# Mutating a minibinder against a Streptomyces TetR regulator

The target is a TetR family transcriptional regulator from Streptomyces, possibly a single domain of it.

Target sequence: MTTNFDTALHQFLAEPSRAQQILTAVASALRSEDPFEPLTLDMVNDYLRGAALVITDGLPDIVADETIRHAARALPSIFERETADAYALRLLQIARSV

Starting binder: MSEREREELRERIRRRLERFLKFVMRVGKAKGINYSKEELIEFGLGFAHDQFSGEKEVNWQAIAIEIARKVFAEN

Here is the predicted structure of the unmutated complex.
Amino acid sequence: MTTNFDTALHQFLAEPSRAQQILTAVASALRSEDPFEPLTLDMVNDYLRGAALVITDGLPDIVADETIRHAARALPSIFERETADAYALRLLQIARSV
Amino acid sequence: MSEREREELRERIRRRLERFLKFVMRVGKAKGINYSKEELIEFGLGFAHDQFSGEKEVNWQAIAIEIARKVFAEN
């Protein structure tokens, strides 16, 4: 039991977390957004919901919920007049440490 | 609510659903889901109309949950 848990934890730590995958997908979507479309929190959250649904598919509900909350808590605030592209670059840096 | 306000709300909902579905459609196709993006958008708009008609605000989480059920639920 403990050995199997330790093995699973080790593999989890060796790969990008599901939270990191979610944030990376959101950043990718934001970078492909129309550059004239104003960045809004709704835009970020809509992509987060879609990415989270796909990336946590197949996980136990409690693990999926915790993963989604972890990704959502890591979202930075939007700076005044910040573009989607600029926010996405900041988000990619944050994603490296989740 | 005026007809213009209703149409503006409908277009706002549509734009949000399109962002949400960007990733969902890719996985749905891989899983063999037979709904088009347009069908899922119309489903979400219909759900919003049926459940939130006459209300000032739309519960986005409820709409997203119902679409997820449609795409990922097994019968």

All structures and effects on binding here are computed predictions, presumably reasonable guesses but not measurements.

## Design 1: Arg19Val, Phe20Tyr, Phe23Pro

Problem: Assess whether Arg19Val, Phe20Tyr and Phe23Pro, in the binder's first helix, damage binding.

Solution: They do; predicted binding suffers badly. In the parent, Arg19 forms salt bridges with target Glu37 and Asp46, while Phe20 and Phe23 lie around target Gly50. The mutant cannot be placed reliably. Lost charge pairing or a helix-breaking proline could be responsible.

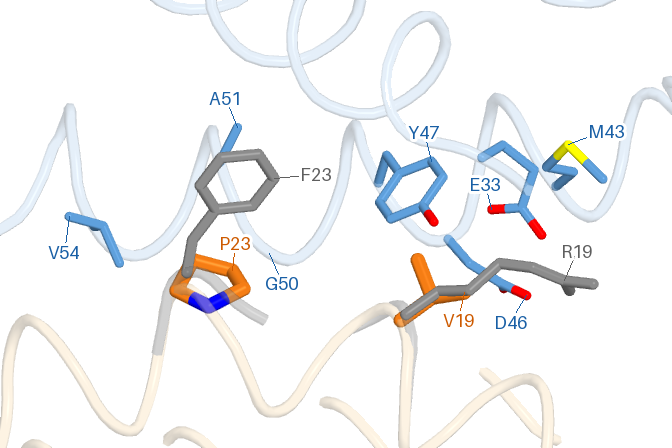
Phe23Pro and Arg19Val overlaid on the parent's pose near target Asp46 and Tyr47, with old side chains gray, new ones orange and target residues blue. Only one of the repeated predictions is pictured each time, with dashes for its possible hydrogen bonds; some don't hold up in repeat predictions, and the text doesn't count them.

## Design 2: Phe23His

Problem: With Phe23His, is binding tightened or loosened?

Solution: Greatly loosened, by the look of the prediction. The parent's Phe23 sits against target Ala25, Ala29, Tyr47, Gly50 and Ala51. The more polar histidine yields no convincing complex, suggesting that the starting binder depends on this hydrophobic contact.

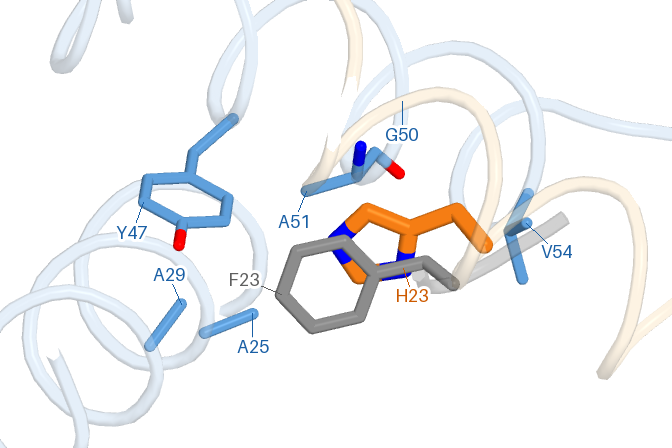
Phe23His overlaid on the parent's pose near target Ala25, Ala29 and Tyr47.

## Design 3: Gln51Glu, Trp60Val

Problem: State whether Gln51Glu with Trp60Val is favourable or unfavourable for binding.

Solution: Favourable, as modelled. Neither position, in the second and third helices respectively, touches the target steadily before or after, so direct contacts do not explain the gain. Elsewhere, binder Phe20, Phe23 and Val24 reach target Asp46, Val54 and Leu53 respectively. Binder Arg16 loses its salt bridge to target Asp42 but escapes the like charge of target Arg49. This becomes the parent.

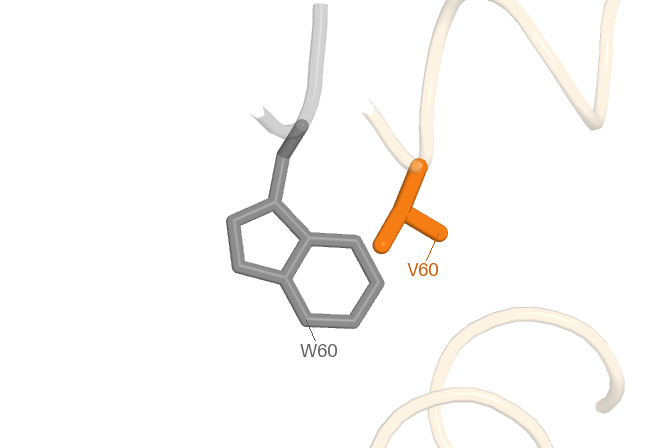
Trp60Val, with no target residue near enough to draw.

## Design 4: Phe23Arg, Ala68Gln

Problem: Assess whether Phe23Arg and Ala68Gln damage binding.

Solution: They do; expected binding falls sharply, and no dependable complex emerges. Arginine would bring charge into the hydrophobic patch under binder Phe23. Glutamine adds polar bulk where Ala68, in the third helix, grazes target Leu53. Either could contribute.

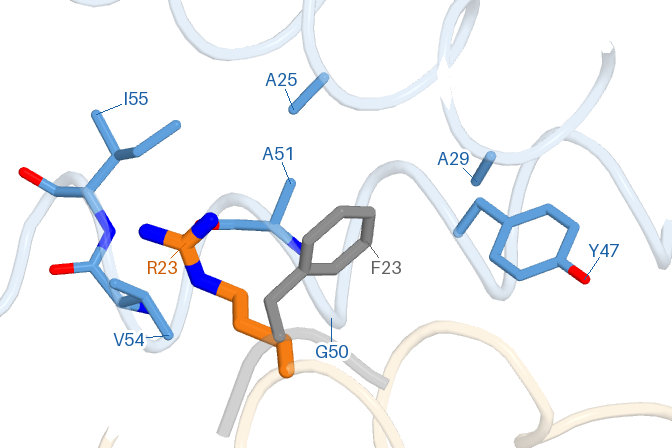
Phe23Arg overlaid on the parent's pose near target Tyr47, Ala51 and Val54.

## Design 5: Arg19Phe, Phe20Ile, Gln61Asp

Problem: With Arg19Phe, Phe20Ile and Gln61Asp, is binding tightened or loosened?

Solution: Much loosened in the prediction, with the binder's placement uncertain. Phenylalanine cannot make Arg19's salt bridges, isoleucine replaces a ring lying against target Asp46 and Arg49, and aspartate replaces a glutamine hydrogen-bonded to that arginine. This design cannot separate their effects.

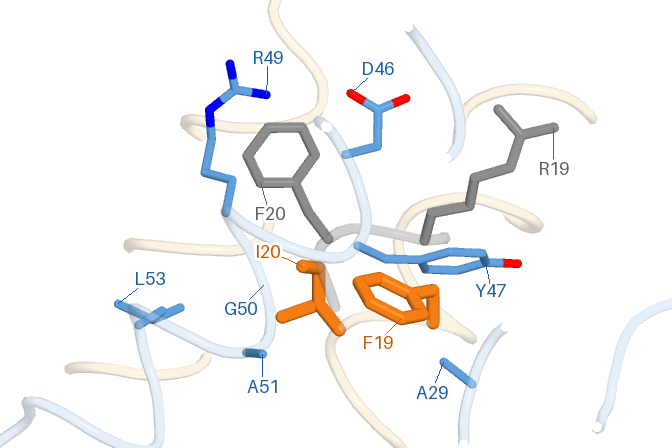
Arg19Phe and Phe20Ile near target Asp46, Tyr47 and Arg49.

## Design 6: Gln61Phe, Ala68Ile

Problem: State whether Gln61Phe with Ala68Ile is favourable or unfavourable.

Solution: Strongly unfavourable for predicted binding, leaving no credible arrangement. Phenylalanine forfeits Gln61's hydrogen bond to target Arg49, and isoleucine enlarges the side chain beside target Leu53. Lost polar pairing or crowding along the binder's third helix may be the cause.

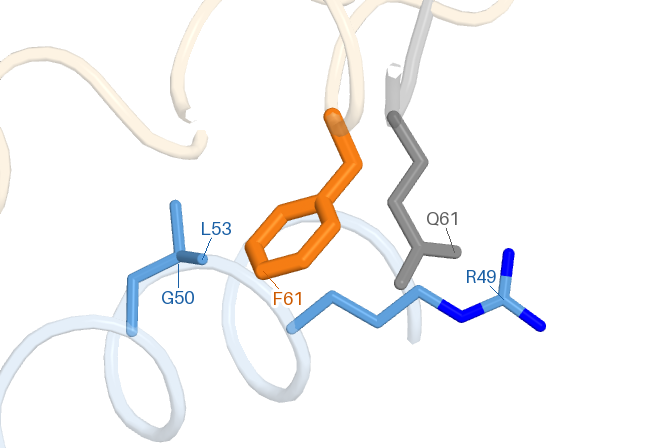
Gln61Phe overlaid on the parent's pose near target Arg49, Gly50 and Leu53.

## Design 7: Phe20Asp, Val27Trp

Problem: Assess whether Phe20Asp and Val27Trp damage binding.

Solution: They do; modelled binding suffers severely, and the binder finds no clear seat. Aspartate would put negative charge where Phe20 meets target Asp46. Tryptophan may be too large for Val27's place against target Val54.

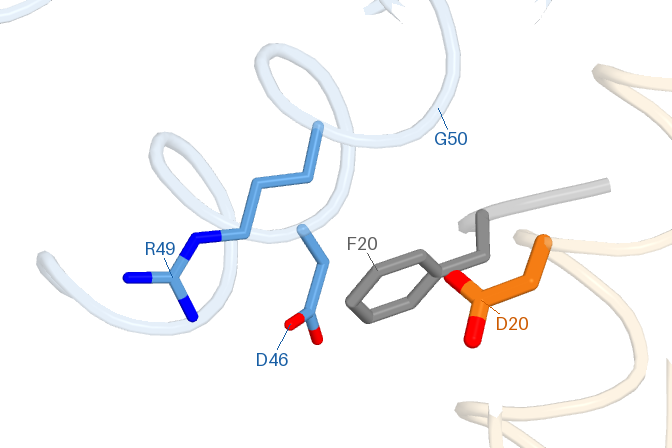
Phe20Asp overlaid on the parent's pose near target Asp46, Arg49 and Gly50.

## Design 8: Phe23Ala, Ala73Arg

Problem: With Phe23Ala and Ala73Arg, is binding tightened or loosened?

Solution: Greatly loosened, by the look of the model, which settles on no trustworthy complex. Alanine removes the ring covering the target patch around Tyr47. Binder Ala73 has no lasting target contact, which makes the missing ring the likelier cause, though the new arginine cannot be cleared.

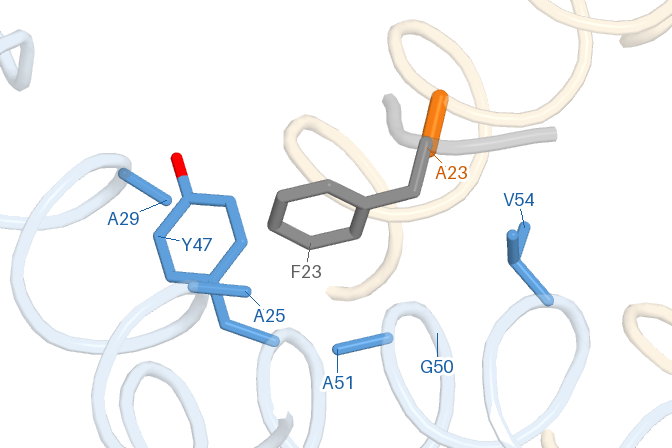
Phe23Ala overlaid on the parent's pose near target Ala25, Ala29 and Tyr47.

## Design 9: Gln61Asp

Problem: State whether Gln61Asp alone is favourable or unfavourable.

Solution: Favourable for computed binding. A hydrogen bond to target Arg49 becomes a salt bridge, plausibly a better match for its positive charge. Binder Arg16 regains target Asp42, while binder Phe20, Lys22 and Val24 give up some contact. Design 5's setback therefore probably comes from position 19, position 20 or both. This becomes the parent.

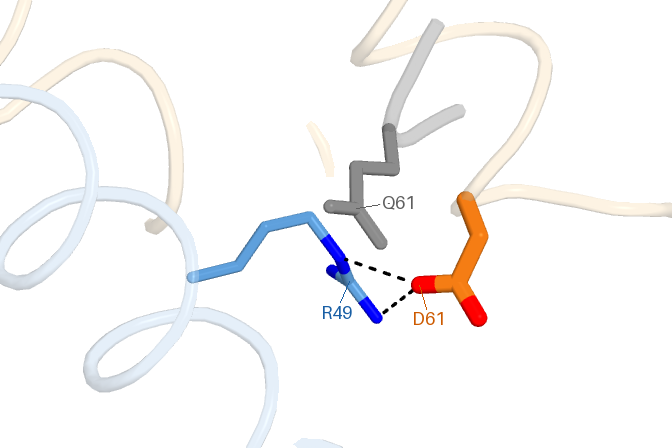
Gln61Asp beside target Arg49.

## Design 10: Lys22Arg, Lys31Gln, Asn75Gln

Problem: Assess whether Lys22Arg, Lys31Gln and Asn75Gln damage binding.

Solution: They don't; predicted binding improves greatly. Position 22 leaves target Ala29 and Tyr47, position 31 trades a salt bridge with target Asp57 for contact with target Val54, and position 75 stays uninvolved.

The binder shifts, bringing its Val24 onto target Gly50 and Leu53 and its Tyr35 onto target Val54, while its Phe20 and Phe23 release target Leu53 and Val54. The new seating may suit this hydrophobic surface better, but no single mutation can take the credit. This becomes the parent.

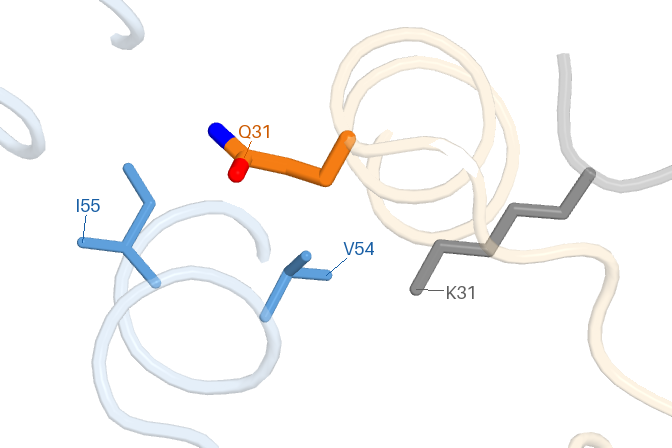
Lys31Gln near target Val54 and Ile55, with the old binder overlaid on the new pose.

## Design 11: Gly28Ala, Ile41Tyr, Gln75Asn

Problem: With Gly28Ala, Ile41Tyr and Gln75Asn, is binding tightened or loosened?

Solution: Seemingly neither, as modelled. Position 28 only brushes target Val54 either way, and positions 41 and 75 make no persistent contact. Binder Tyr35 exchanges target Val54 for a hydrogen bond to target Asp57, and Phe20 replaces Val24 against target Leu53. The parent stays.

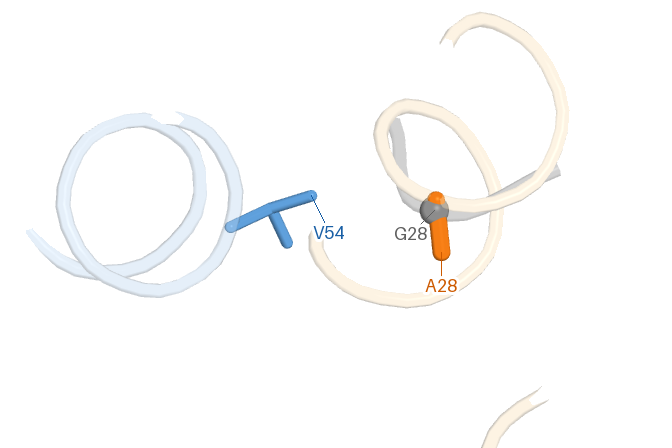
Gly28Ala beside target Val54.

## Design 12: Tyr35Phe, Glu51Asp

Problem: State whether Tyr35Phe with Glu51Asp is favourable or unfavourable.

Solution: Unfavourable for expected binding. Loop position 35 still rests on target Val54. In this parent, Glu51 hydrogen-bonds to target Asn45 and lies along target Arg49, forming a salt bridge. The shorter aspartate keeps only the bridge and sits near the like-charged target Asp46, which loses its salt bridge to binder Arg19. This points to Glu51Asp without isolating it.

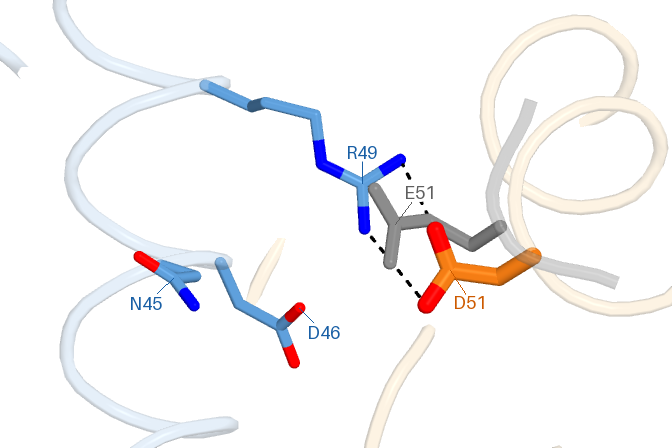
Glu51Asp near target Asn45, Asp46 and Arg49.

## Design 13: Glu51Ala

Problem: Assess whether Glu51Ala damages binding.

Solution: It does; predicted binding drops steeply, and the binder's position becomes uncertain. Alanine can neither hydrogen-bond to target Asn45 nor pair with target Arg49, so these interactions appear central to this parent.

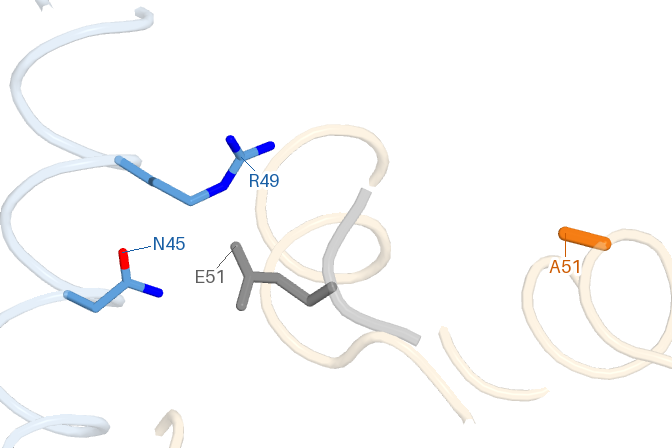
Glu51Ala overlaid on the parent's pose near target Asn45 and Arg49.

## Design 14: Arg19Asp, Glu51Lys

Problem: With Arg19Asp and Glu51Lys, is binding tightened or loosened?

Solution: Far looser, going by the prediction. Position 19 loses its salt bridges to target Glu37 and Asp46 and its contact with target Met43 and Tyr47. Binder Lys51 pairs with target Asp46 but abandons Asn45 and Arg49. That new bridge apparently cannot repay the cost of the charge reversals.

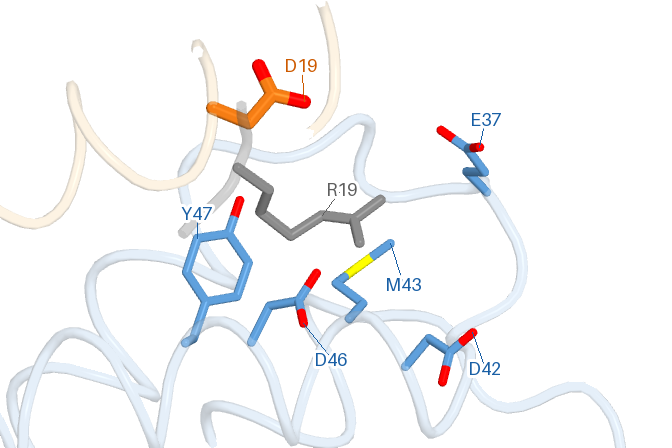
Arg19Asp near target Glu37, Met43, Asp46 and Tyr47.

## Design 15: Phe23Ala

Problem: State whether Phe23Ala alone is favourable or unfavourable.

Solution: Neither; it looks neutral in the model. Alanine keeps target Tyr47 and Gly50 but loses Ala25, Ala29 and Ala51. Binder Arg26 and Val27 take over target Ala29 and Ala51 respectively. This parent may depend less on the ring than earlier ones, although design 8 also differs by Ala73Arg. The parent stays.

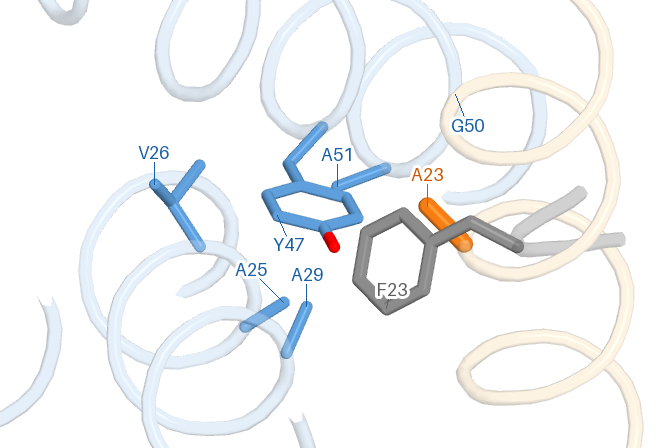
Phe23Ala near target Ala29, Tyr47 and Gly50.

## Design 16: Phe23Met, Gln31Leu

Problem: Assess whether Phe23Met and Gln31Leu damage binding.

Solution: They don't; computed binding is stable. Flexible, hydrophobic methionine reaches the same target residues as phenylalanine, while leucine only skims target Val54 and Ile55. Coverage of the patch seems preserved rather than improved, and neither mutation is kept.

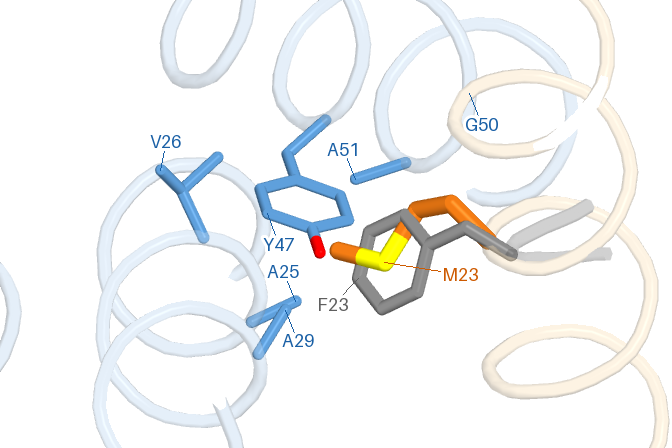
Phe23Met near target Ala25, Ala29 and Tyr47.

## Design 17: Phe20Tyr, Tyr35Pro, Phe47Asn

Problem: With Phe20Tyr, Tyr35Pro and Phe47Asn, is binding tightened or loosened?

Solution: Sharply loosened, as predicted, with no well-defined complex. Binder Phe20 and Phe47, from the first and second helices, both lean on target Arg49, and binder Tyr35 covers target Val54. A hydroxyl at 20, a constrained loop at 35 or the lost ring at 47 could each disrupt this packing.

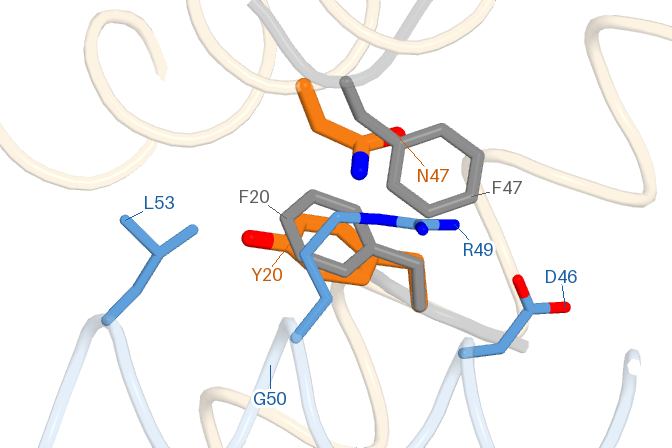
Phe20Tyr and Phe47Asn near target Asp46, Arg49 and Gly50.

## Design 18: Glu18Lys, Phe23Gln, Gln31Arg

Problem: State whether Glu18Lys, Phe23Gln and Gln31Arg together are favourable or unfavourable.

Solution: Neither; predicted binding is about the same. Binder position 18 stays out of steady contact. Binder Gln23 retains target Tyr47, Gly50 and Ala51 and hydrogen-bonds to the backbone of target Ala25 and Tyr47, perhaps offsetting its polarity. Binder Arg31 meets target Ile55 and hydrogen-bonds to target Gln21, but approaches the like-charged target Arg18. The parent stays.

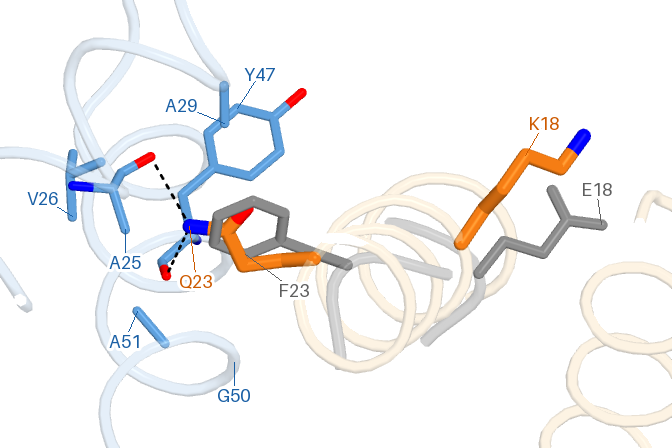
Phe23Gln and Glu18Lys, with target Ala25, Ala29 and Tyr47.

## What this target wants from a binder

Design 10 is the best overall, with predicted binding far better than the start. It carries Lys22Arg, Lys31Gln, Gln51Glu, Trp60Val, Gln61Asp and Asn75Gln.

Final binder: MSEREREELRERIRRRLERFLRFVMRVGKAQGINYSKEELIEFGLGFAHDEFSGEKEVNVDAIAIEIARKVFAEQ

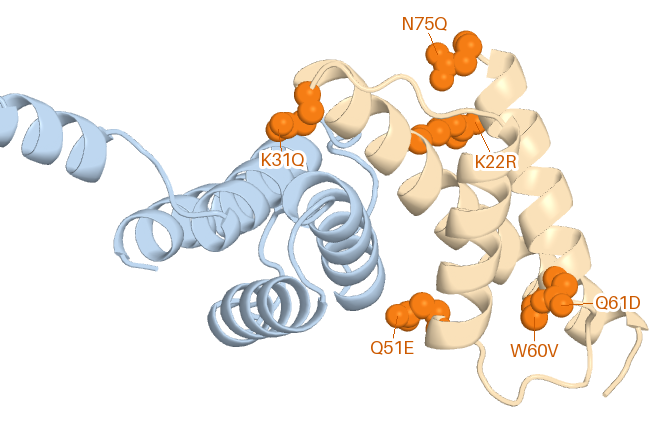
The final complex, with the target pale blue, the binder pale orange and side chains that differ from the start as orange spheres.

The predictions favour matching the target's charges. Binder Arg16 and Arg19 face the acidic target residues Glu37, Asp42 and Asp46, while binder Asp50 and Glu51 pair with target Arg49. Glutamate at 51 also has the reach for target Asn45. Aspartate at 61 helps when introduced, although its salt bridge is not among the final contacts.

They also favour broad hydrophobic coverage. Binder Phe20 and Phe47 lie against target Arg49, and binder Val24, Val27, Gln31, Tyr35 and Phe43 cover the surface formed by target Gly50, Leu53, Val54 and Ile55. Binder Phe23 fills the patch beside target Tyr47. It appears crucial in the starting binder, yet the final one accepts alanine there, as well as methionine or glutamine alongside other mutations.

The predictions argue against removing the acid at binder position 51. With less certainty, because the mutations come in combinations, they also discourage shortening or reversing that acid, replacing Arg19, Phe20 or Phe47, introducing proline at 23 or 35, and adding bulk at 27, 61 or 68.